Nanobody replacements at the interface with a Nannocystis DUF7793 protein

Target, a DUF7793 domain-containing protein from Nannocystis: MPFFYEEATTPQNRPLLRILARDEVTLADAEGLGARIEVGAPNHRWRILSIVEKGTEYSAGARKYFPSLQPKYGAIAVVVTSPIVRAAINMMMRLTGQAPNLRLFTTEAEGLAWLDELEI

Starting nanobody (VHH): EVQLVESGGGLVQPGGSLTLSCAASGFTISTSFMAWYRQAPGKKRELVAGISRNGRTDYMDSVKGRFTISRDNAKNSVYLQMNSLRAEDTAVYYCAAFQFWPGEFVRYWGQGTLVTVSS

Structure prediction before any mutation:
């Protein structure tokens, strides 16, 4: 089971869905997230803190599906804990525009702080 | 299966030039941030250069002005033109691909190609 879900709150008591991703994320797993955040579903438009474990892989179907989720979450912080990619993440963020409700972080604390302060 | 295969490494004299190539298979690079890393003997792997999907580039200070990263999406390939090579550029060079979607992060590495700068 590659997605572990935890409903929580931010320090300012904002609803938060925490997700731990590990092993292999399939299309079915990605669709499961979609169902949680769909219009009318419990976590629709929530803040999401998505923690990606080192070595997590995504099927081609999952990778194709994830972009369709953007209108369904309020904001998402993606935490990638591998130090070797930090400079590349920073360079990519400088060179490309970001959606205002999506950011990459290298620590969980930074991602949580951003979500807590963000107005959505 | 996703693969990145580097080629073009070799022995070159100081002040010389070399072009590295990275051929991707199993995915298209058109939506990826592509990068070159290097790892000198006894050192950690370090970022050298990156290129966004729309062709914008950036470089670490140690190579700026000497190295040029480029992409050819039609050939599904990325290149590193290395000029004015120095002994400290000796390393195994790795191609990397980064794919970012809302909520997800994926990274791929090549196996590397050796560049030796020596008299």
């Amino acid at each position: 089971m590659p997605f572990f879900y935890e409903e929580a709150t931010t320090p300012q008591n904002r609803p938060l869905l925490r997700i731990l991703a590990r092993d292999e994320v399939t299309l079915a797993d990605a669709e499961g997230l979609g169902a949680r955040i769909e219009v009318g579903a419990p976590n629709h438009r929530w803040r999401i803190l998505s923690i990606v474990e080192k070595g997590t892989e995504y099927s081609a179907g999952a990778r194709k599906y994830f972009p369709s989720l953007q209108p369904k979450y309020g904001a998402i912080a993606v935490v990638v804990t591998s130090p070797i990619v930090r400079a590349a993440i920073n360079m990519m963020m400088r060179l490309t525009g970001q959606a205002p409700n999506l950011r990459l972080f290298t620590t969980e604390a930074e991602g949580l702080a951003w979500l807590d302060e963000l107005e959505i | 299966e996703v693969q990145l295969v580097e080629s073009g490494g070799g022995l070159v004299q100081p002040g010389g030039s070399l072009t590295l190539s990275c051929a991707a298979s199993g995915f298209t690079i058109s939506t990826s941030f592509m990068a070159w890393y290097r790892q000198a003997p006894g050192k950690k792997r370090e970022l050298v250069a990156g290129i966004s999907r729309n062709g914008r580039t950036d470089y670490m200070d140690s190579v700026k002005g000497r190295f040029t990263i480029s992409r050819d999406n039609a050939k599904n390939s990325v290149y590193l033109q290395m000029n004015s090579l120095r002994a400290e550029d000796t390393a195994v060079y790795y191609c990397a691909a980064f794919q970012f979607w809302p909520g997800e992060f994926v990274r791929y590495w090549g196996q590397g190609t050796l560049v030796t700068v020596s008299s």

The site was largely hydrophobic. It included a target helix carrying I84, V85, A87, A88, I89, M91, M92 and L95, the strand residues V78, V80, L102 and L104, and a patch around Y58, R63 and F66. In the starting binder, F33 of CDR1, R56 and D58 of CDR2, and framework residues Y37, R45, L47 and W109 met the helix, while CDR3 reached all three regions.

Every structure and binding outcome described here was computed, not measured. Residues are numbered sequentially along each chain, without an antibody numbering scheme. Each trial was built on and compared with the current lead, meaning the best design up to that point, initially the starting nanobody.

1. G50Y+E104R was predicted to impair binding. In CDR3, E104 had rested against target Y58 and F66, whereas R104 found no stable partner. G50 of CDR2 had only grazed target M91 and L95, but the binder now docked differently, with Y50 against target M1 and F4 and hydrogen bonded to the backbone of target Y5. A large ring may not have fitted beside the helix, though either replacement could have caused the move.

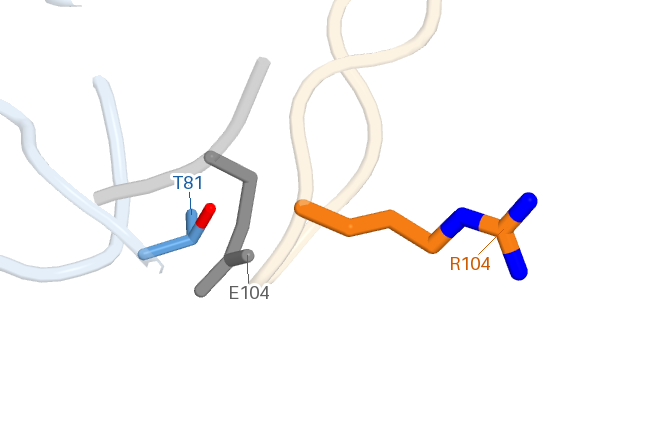
E104R near target T81, with the old binder laid onto the new pose (old side chain gray, new one orange, target residues blue). Each close-up shows one of several predicted models, with close polar atoms joined by dashes; the text counts only contacts that most of the models share.

2. With G50S+D58W, predicted binding was much weaker. Binder D58 had formed a salt bridge with target R94 and lain against target M91 and L95, the pair that G50 also approached. The variant could not be placed reliably, so its contacts are unknown. Losing the charge pair and crowding the helix are both plausible causes.

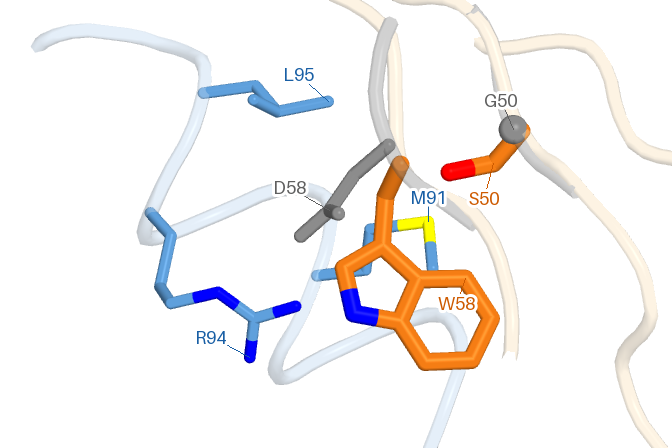
G50S+D58W laid onto the earlier design's pose, with target M91, R94 and L95.

3. F98Y+E104V was predicted to be beneficial, and the variant became the current lead. V104 kept the glutamate's partners, target Y58 and F66, and a nonpolar side chain probably suited those rings better than a carboxylate. Binder residue 98 stayed on target A88 but exchanged V85 for M92. Binder P102 gained target L69, while F105 gained target V52 and a backbone hydrogen bond to target Y58. The gain came despite binder Y37 and R56 losing hydrogen bonds to the helix backbone, and cannot be assigned to either replacement alone.

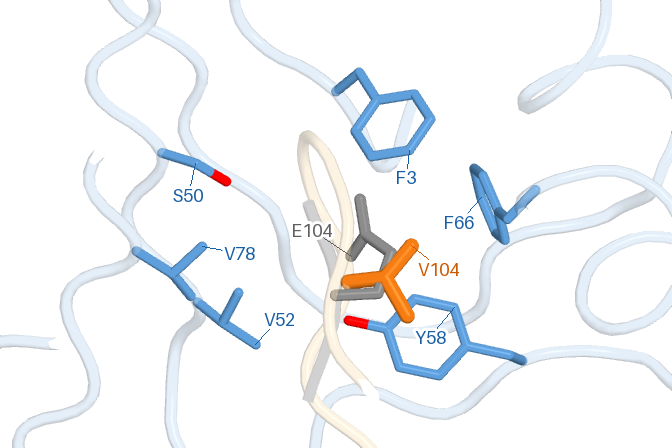
E104V among target F3, S50, V52, Y58, F66 and V78.

4. Predicted binding was weaker after Y59F+F105V. Binder F105 had spanned target V52, V80, V85, I89 and L104. Valine kept only V80, and the backbone hydrogen bond to target Y58 disappeared. Binder residue 59 merely brushed target M91 with or without its hydroxyl, so the likelier cause was an underfilled hydrophobic pocket. Binder Y37 regained its hydrogen bond to target I84, but this did not make up the difference.

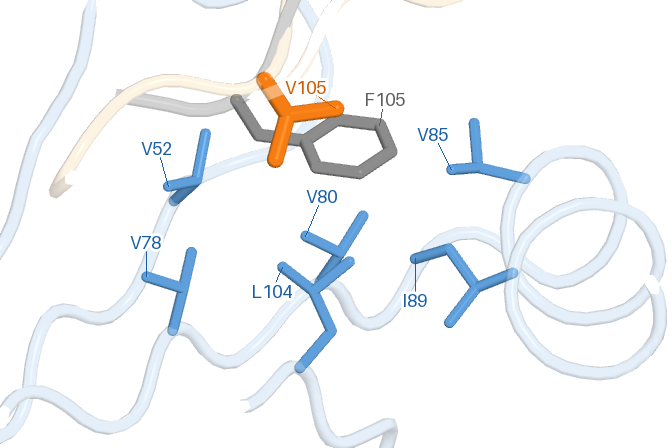
F105V with target V52, V78, V80, V85, I89 and L104.

5. S52G+Y59R was predicted to be neutral and was not carried forward. Before and after, binder residue 52 made only glancing contact with target L95, as did residue 59 with target M91. These CDR2 positions seemed peripheral enough to tolerate a lost side chain and an added charge.

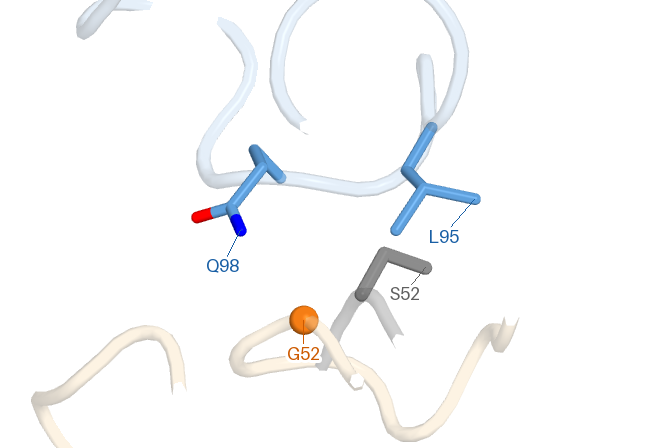
S52G beside target L95 and Q98.

6. D58Q+V104I was predicted to be deleterious. Q58 stayed against target M91 and L95, but a hydrogen bond took the place of the salt bridge to target R94. I104 retained target Y58 and F66 and also reached R63. The lost charge pair or the extra bulk beside the aromatic patch could have been responsible, and the contacts did not distinguish between them.

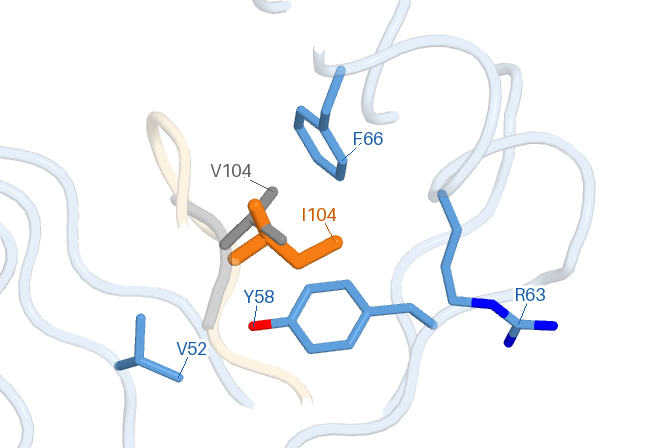
V104I with target V52, Y58, R63 and F66.

7. F33H+R56Y weakened predicted binding. Binder F33 had covered target M91, M92 and L95, while the smaller, more polar histidine held only M92. Methionine and leucine pack well around a phenyl ring, so this loss of cover is a reasonable explanation. Y56 settled against target Q98, where R56 had just skimmed target L95 and G97, and binder L47 lost target A87.

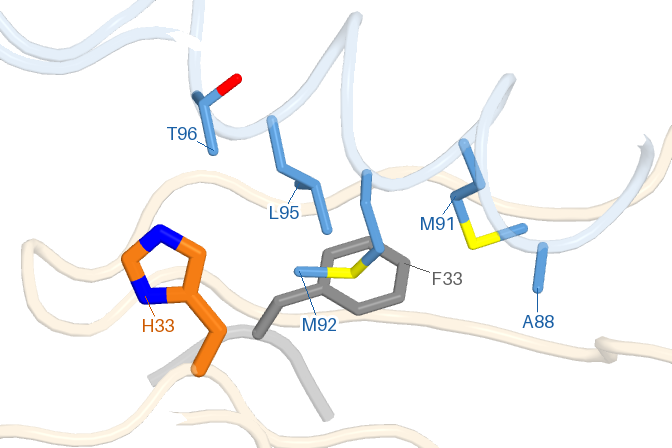
F33H facing target A88, M91, M92, L95 and T96.

8. F100V+F105L, both in CDR3, was predicted to impair binding. V100 kept target L102 and L104 but traded M92 for V78. L105 preserved the backbone hydrogen bond to target Y58, yet lost target V52, V85, I89 and L104, leaving V80. Hydrophobic character alone was apparently insufficient, and the reach of one or both rings probably mattered.

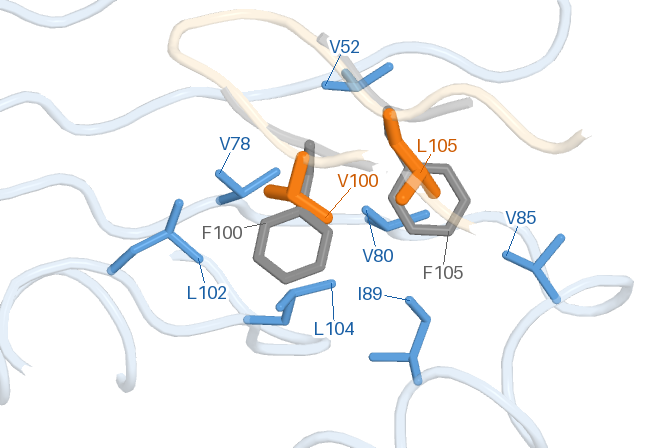
F100V+F105L with target V52, V78, V80, V85, I89, L102 and L104.

9. G50H+R107W was predicted to be strongly deleterious. Both original residues had made only light contact, G50 with target M91 and L95, and R107 with target I84 and V85. No dependable model of the new complex emerged. One reading is that a glycine with little contact can still occupy a spot with no room for a ring, although the tryptophan may also have contributed.

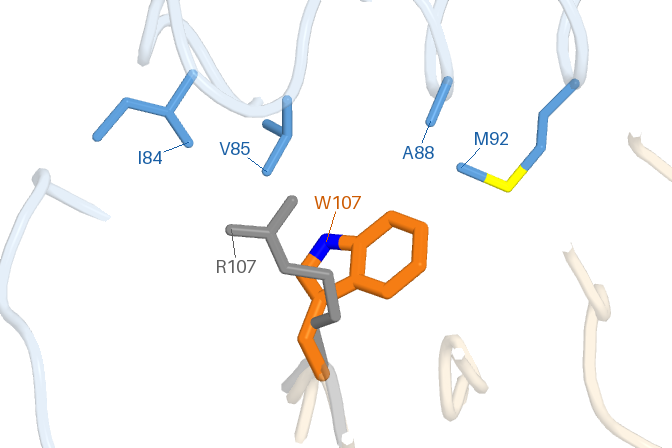
R107W laid onto the earlier design's pose, with target I84, V85, A88 and M92.

10. T57A+Y59K left predicted binding essentially unchanged, so the current lead stayed. Binder residue 57 remained at the fringe of target L95, and residue 59 at the fringe of target M91. As in trial 5, a positive charge at binder position 59 appeared to be tolerated without finding a partner.

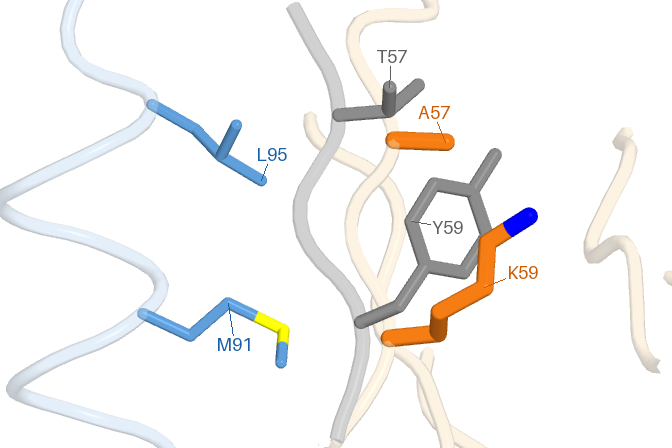
T57A+Y59K near target M91 and L95.

11. Predicted binding was stronger with N54Q+P102G, which became the current lead. Binder P102 had sat against target L69, Y73 and I76, whereas G102 only brushed target F66, P67 and L102. Q54 came just within reach of target T96, where N54 had lacked a consistent partner. The binder shifted: framework Y37 and R45 closed onto target I84, with Y37 hydrogen bonding to its backbone, while G103 lost backbone hydrogen bonds to target S50 and Y58. Exchanging rigid proline for flexible glycine may have let the framework settle on the helix, though that replacement was not tested alone.

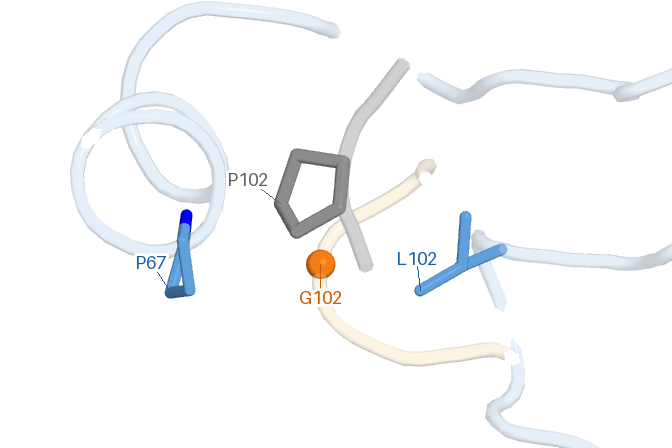
P102G near target P67 and L102, with the old binder laid onto the new pose.

12. D58G+W101L was predicted to improve binding, and both replacements joined the current lead. G58 gave up the salt bridge to target R94 and barely reached target M91 and L95. Binder residue 101 was marginal in both forms, near target P67 as tryptophan and F66 as leucine. Binder G102 gained a backbone hydrogen bond to target Y73, and V106 took over target R63 from V104. The replaced residues' own contacts do not explain the gain, which may have come from the loops adjusting. The salt bridge was evidently dispensable in this model.

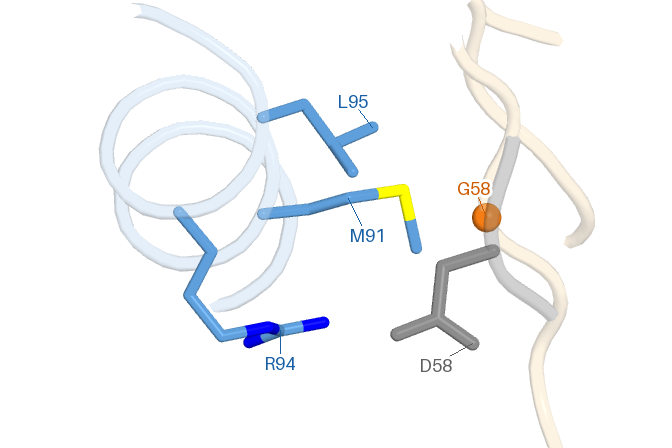
D58G beside target M91, R94 and L95.

13. G58T+Y98L made predicted binding far weaker. Binder Y98 had lain along the helix over target V85, A88 and M92, and G58 had been close to target M91 and L95. The variant's placement was too uncertain to read contacts from. Leucine may have covered the helix less well than the ring, or branched threonine may have disturbed CDR2.

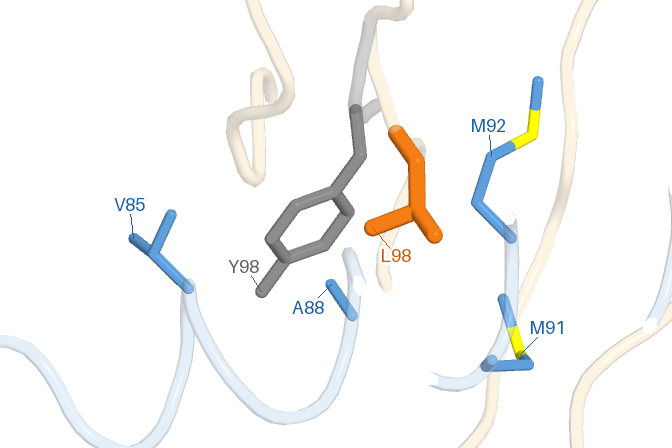
Y98L with target V85, A88, M91 and M92.

14. G50Y+F105M was predicted to impair binding severely. Binder F105 had been seated among target V80, I89 and L104, with G50 skirting target M91 and L95. The variant had no convincing docked arrangement. Bulk at position 50 and loss of the ring at 105 had each accompanied earlier setbacks, so both may have contributed.

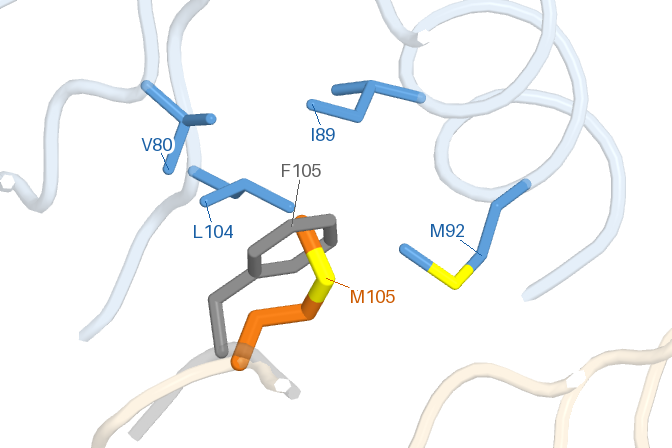
F105M laid onto the earlier design's pose, with target V80, I89, M92 and L104.

15. For G50I+V104L, predicted binding was weaker. Unlike glycine, I50 pressed against target A88, M91 and M92, and binder L104 added target R63 to Y58 and F66. However, binder F33 lost target M91 and binder Y37 lost target A88, suggesting that isoleucine took surface from its neighbors. As in trial 6, a larger side chain at binder position 104 touched more of the target without the pair giving a predicted benefit.

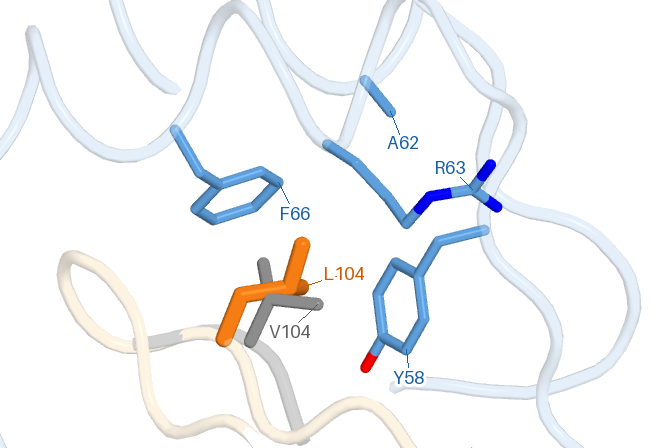
V104L with target Y58, A62, R63 and F66.

16. F33Y+G58P was predicted to be highly deleterious. Binder F33 had rested on target M91 and M92, with G58 at the edge of target M91 and L95. Without a trustworthy model of this complex, the cause is uncertain. The added hydroxyl may have been unwelcome among the methionines, and proline, which restricts the backbone and lacks an amide hydrogen, may have distorted CDR2.

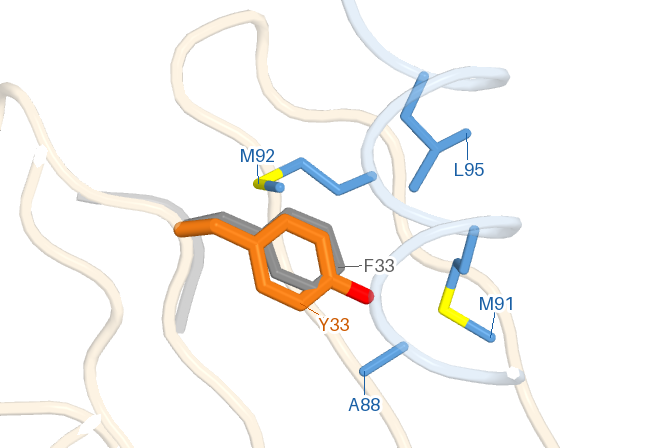
F33Y laid onto the earlier design's pose, with target A88, M91, M92 and L95.

17. G58S+F105L was predicted to impair binding. S58 made closer contact than glycine with target M91 and L95 and hydrogen bonded to target R94. Meanwhile, L105 kept target I89 and L104 but lost V80, and binder Y37 no longer packed against target I84 and A88. As in trial 8, leucine covered only part of the phenylalanine's pocket, which may have outweighed the new hydrogen bond.

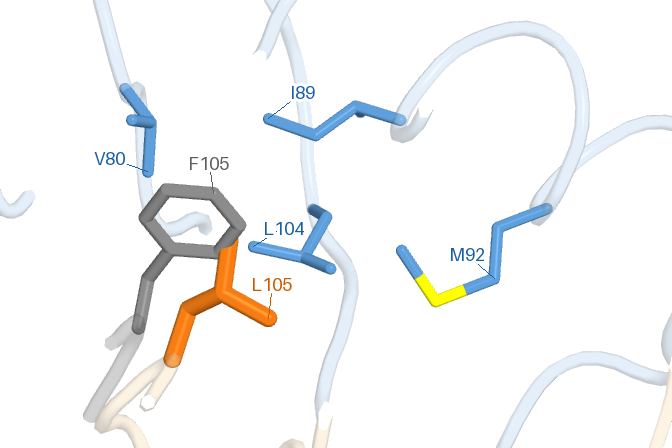
F105L among target V80, I89, M92 and L104.

18. Predicted binding fell sharply with F33H+G58A. H33 held target M92 and reached T96 but lost M91, which histidine had also lost in trial 7. A58 now lay against target M91, and binder Y37 lost target A88. A polar ring probably suited this surface poorly, although these modest changes do not fully explain so large a drop.

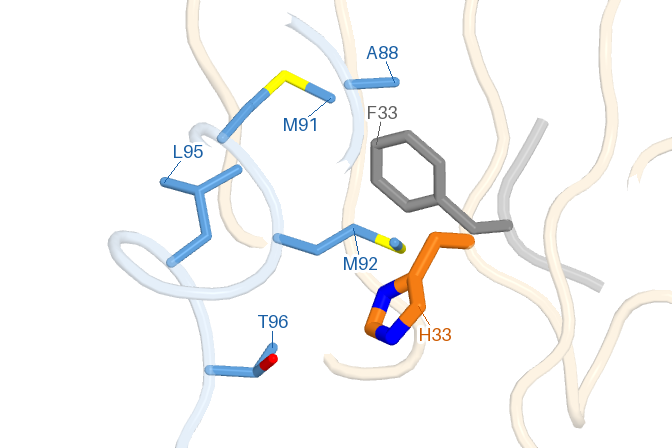
F33H beside target A88, M91, M92, L95 and T96.

19. F33M+G58M gave much weaker predicted binding. M33 kept the ring's partners, target M91 and M92, and M58 lay against target M91 and L95, which glycine had only grazed. Binder F105 gained target V85. The losses were in the framework, where Y37 came away from target I84 and A88, and L47 from target A88. The new side chains may have altered how the binder sat on the helix.

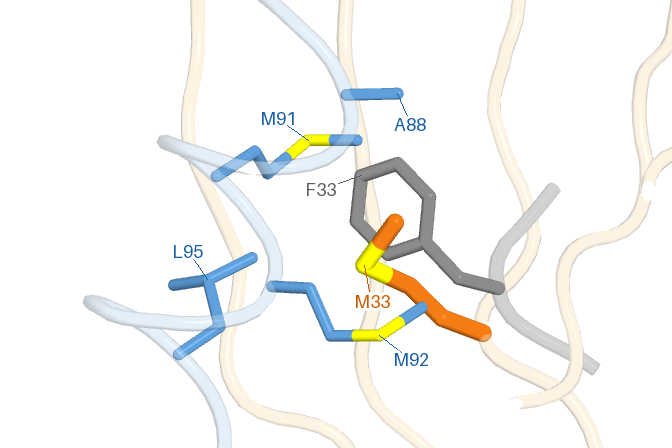
F33M with target A88, M91, M92 and L95.

The best design overall came from trial 12 and carried N54Q+D58G+F98Y+W101L+P102G+E104V. Its predicted binding was far stronger than that of the starting nanobody, and its interface was modelled with confidence.

Final sequence: EVQLVESGGGLVQPGGSLTLSCAASGFTISTSFMAWYRQAPGKKRELVAGISRQGRTGYMDSVKGRFTISRDNAKNSVYLQMNSLRAEDTAVYYCAAYQFLGGVFVRYWGQGTLVTVSS

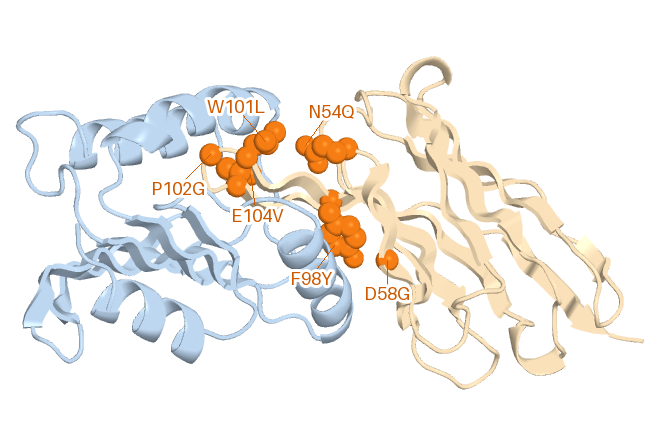
The whole final complex, with the target pale blue, the binder pale orange and the side chains that differ from the start as orange spheres.

For this target, the predictions favored a mostly nonpolar binding face with aromatic anchors. Binder F33 covered target M91 and M92, Y98 lay over target V85, A88 and M92, F100 met the strands around target V78 and L102, and F105 filled the space among target V80, I89 and L104. Framework Y37, R45 and W109 gathered around target I84, with L47 further along the helix. At binder position 104, the favored designs set a compact valine against target Y58 and F66.

The predictions also favored glycine at binder positions 50, 58 and 102, probably for clearance or flexibility, while positions 52, 57 and 59 appeared tolerant. Because replacements came in pairs, each of these preferences is an inference. The variants predicted to bind more weakly suggest what to avoid: replacing the phenylalanines at 33 or 105, removing the rings at 98 or 100, enlarging V104, or building out from G50 or G58, even when that adds contacts with the target.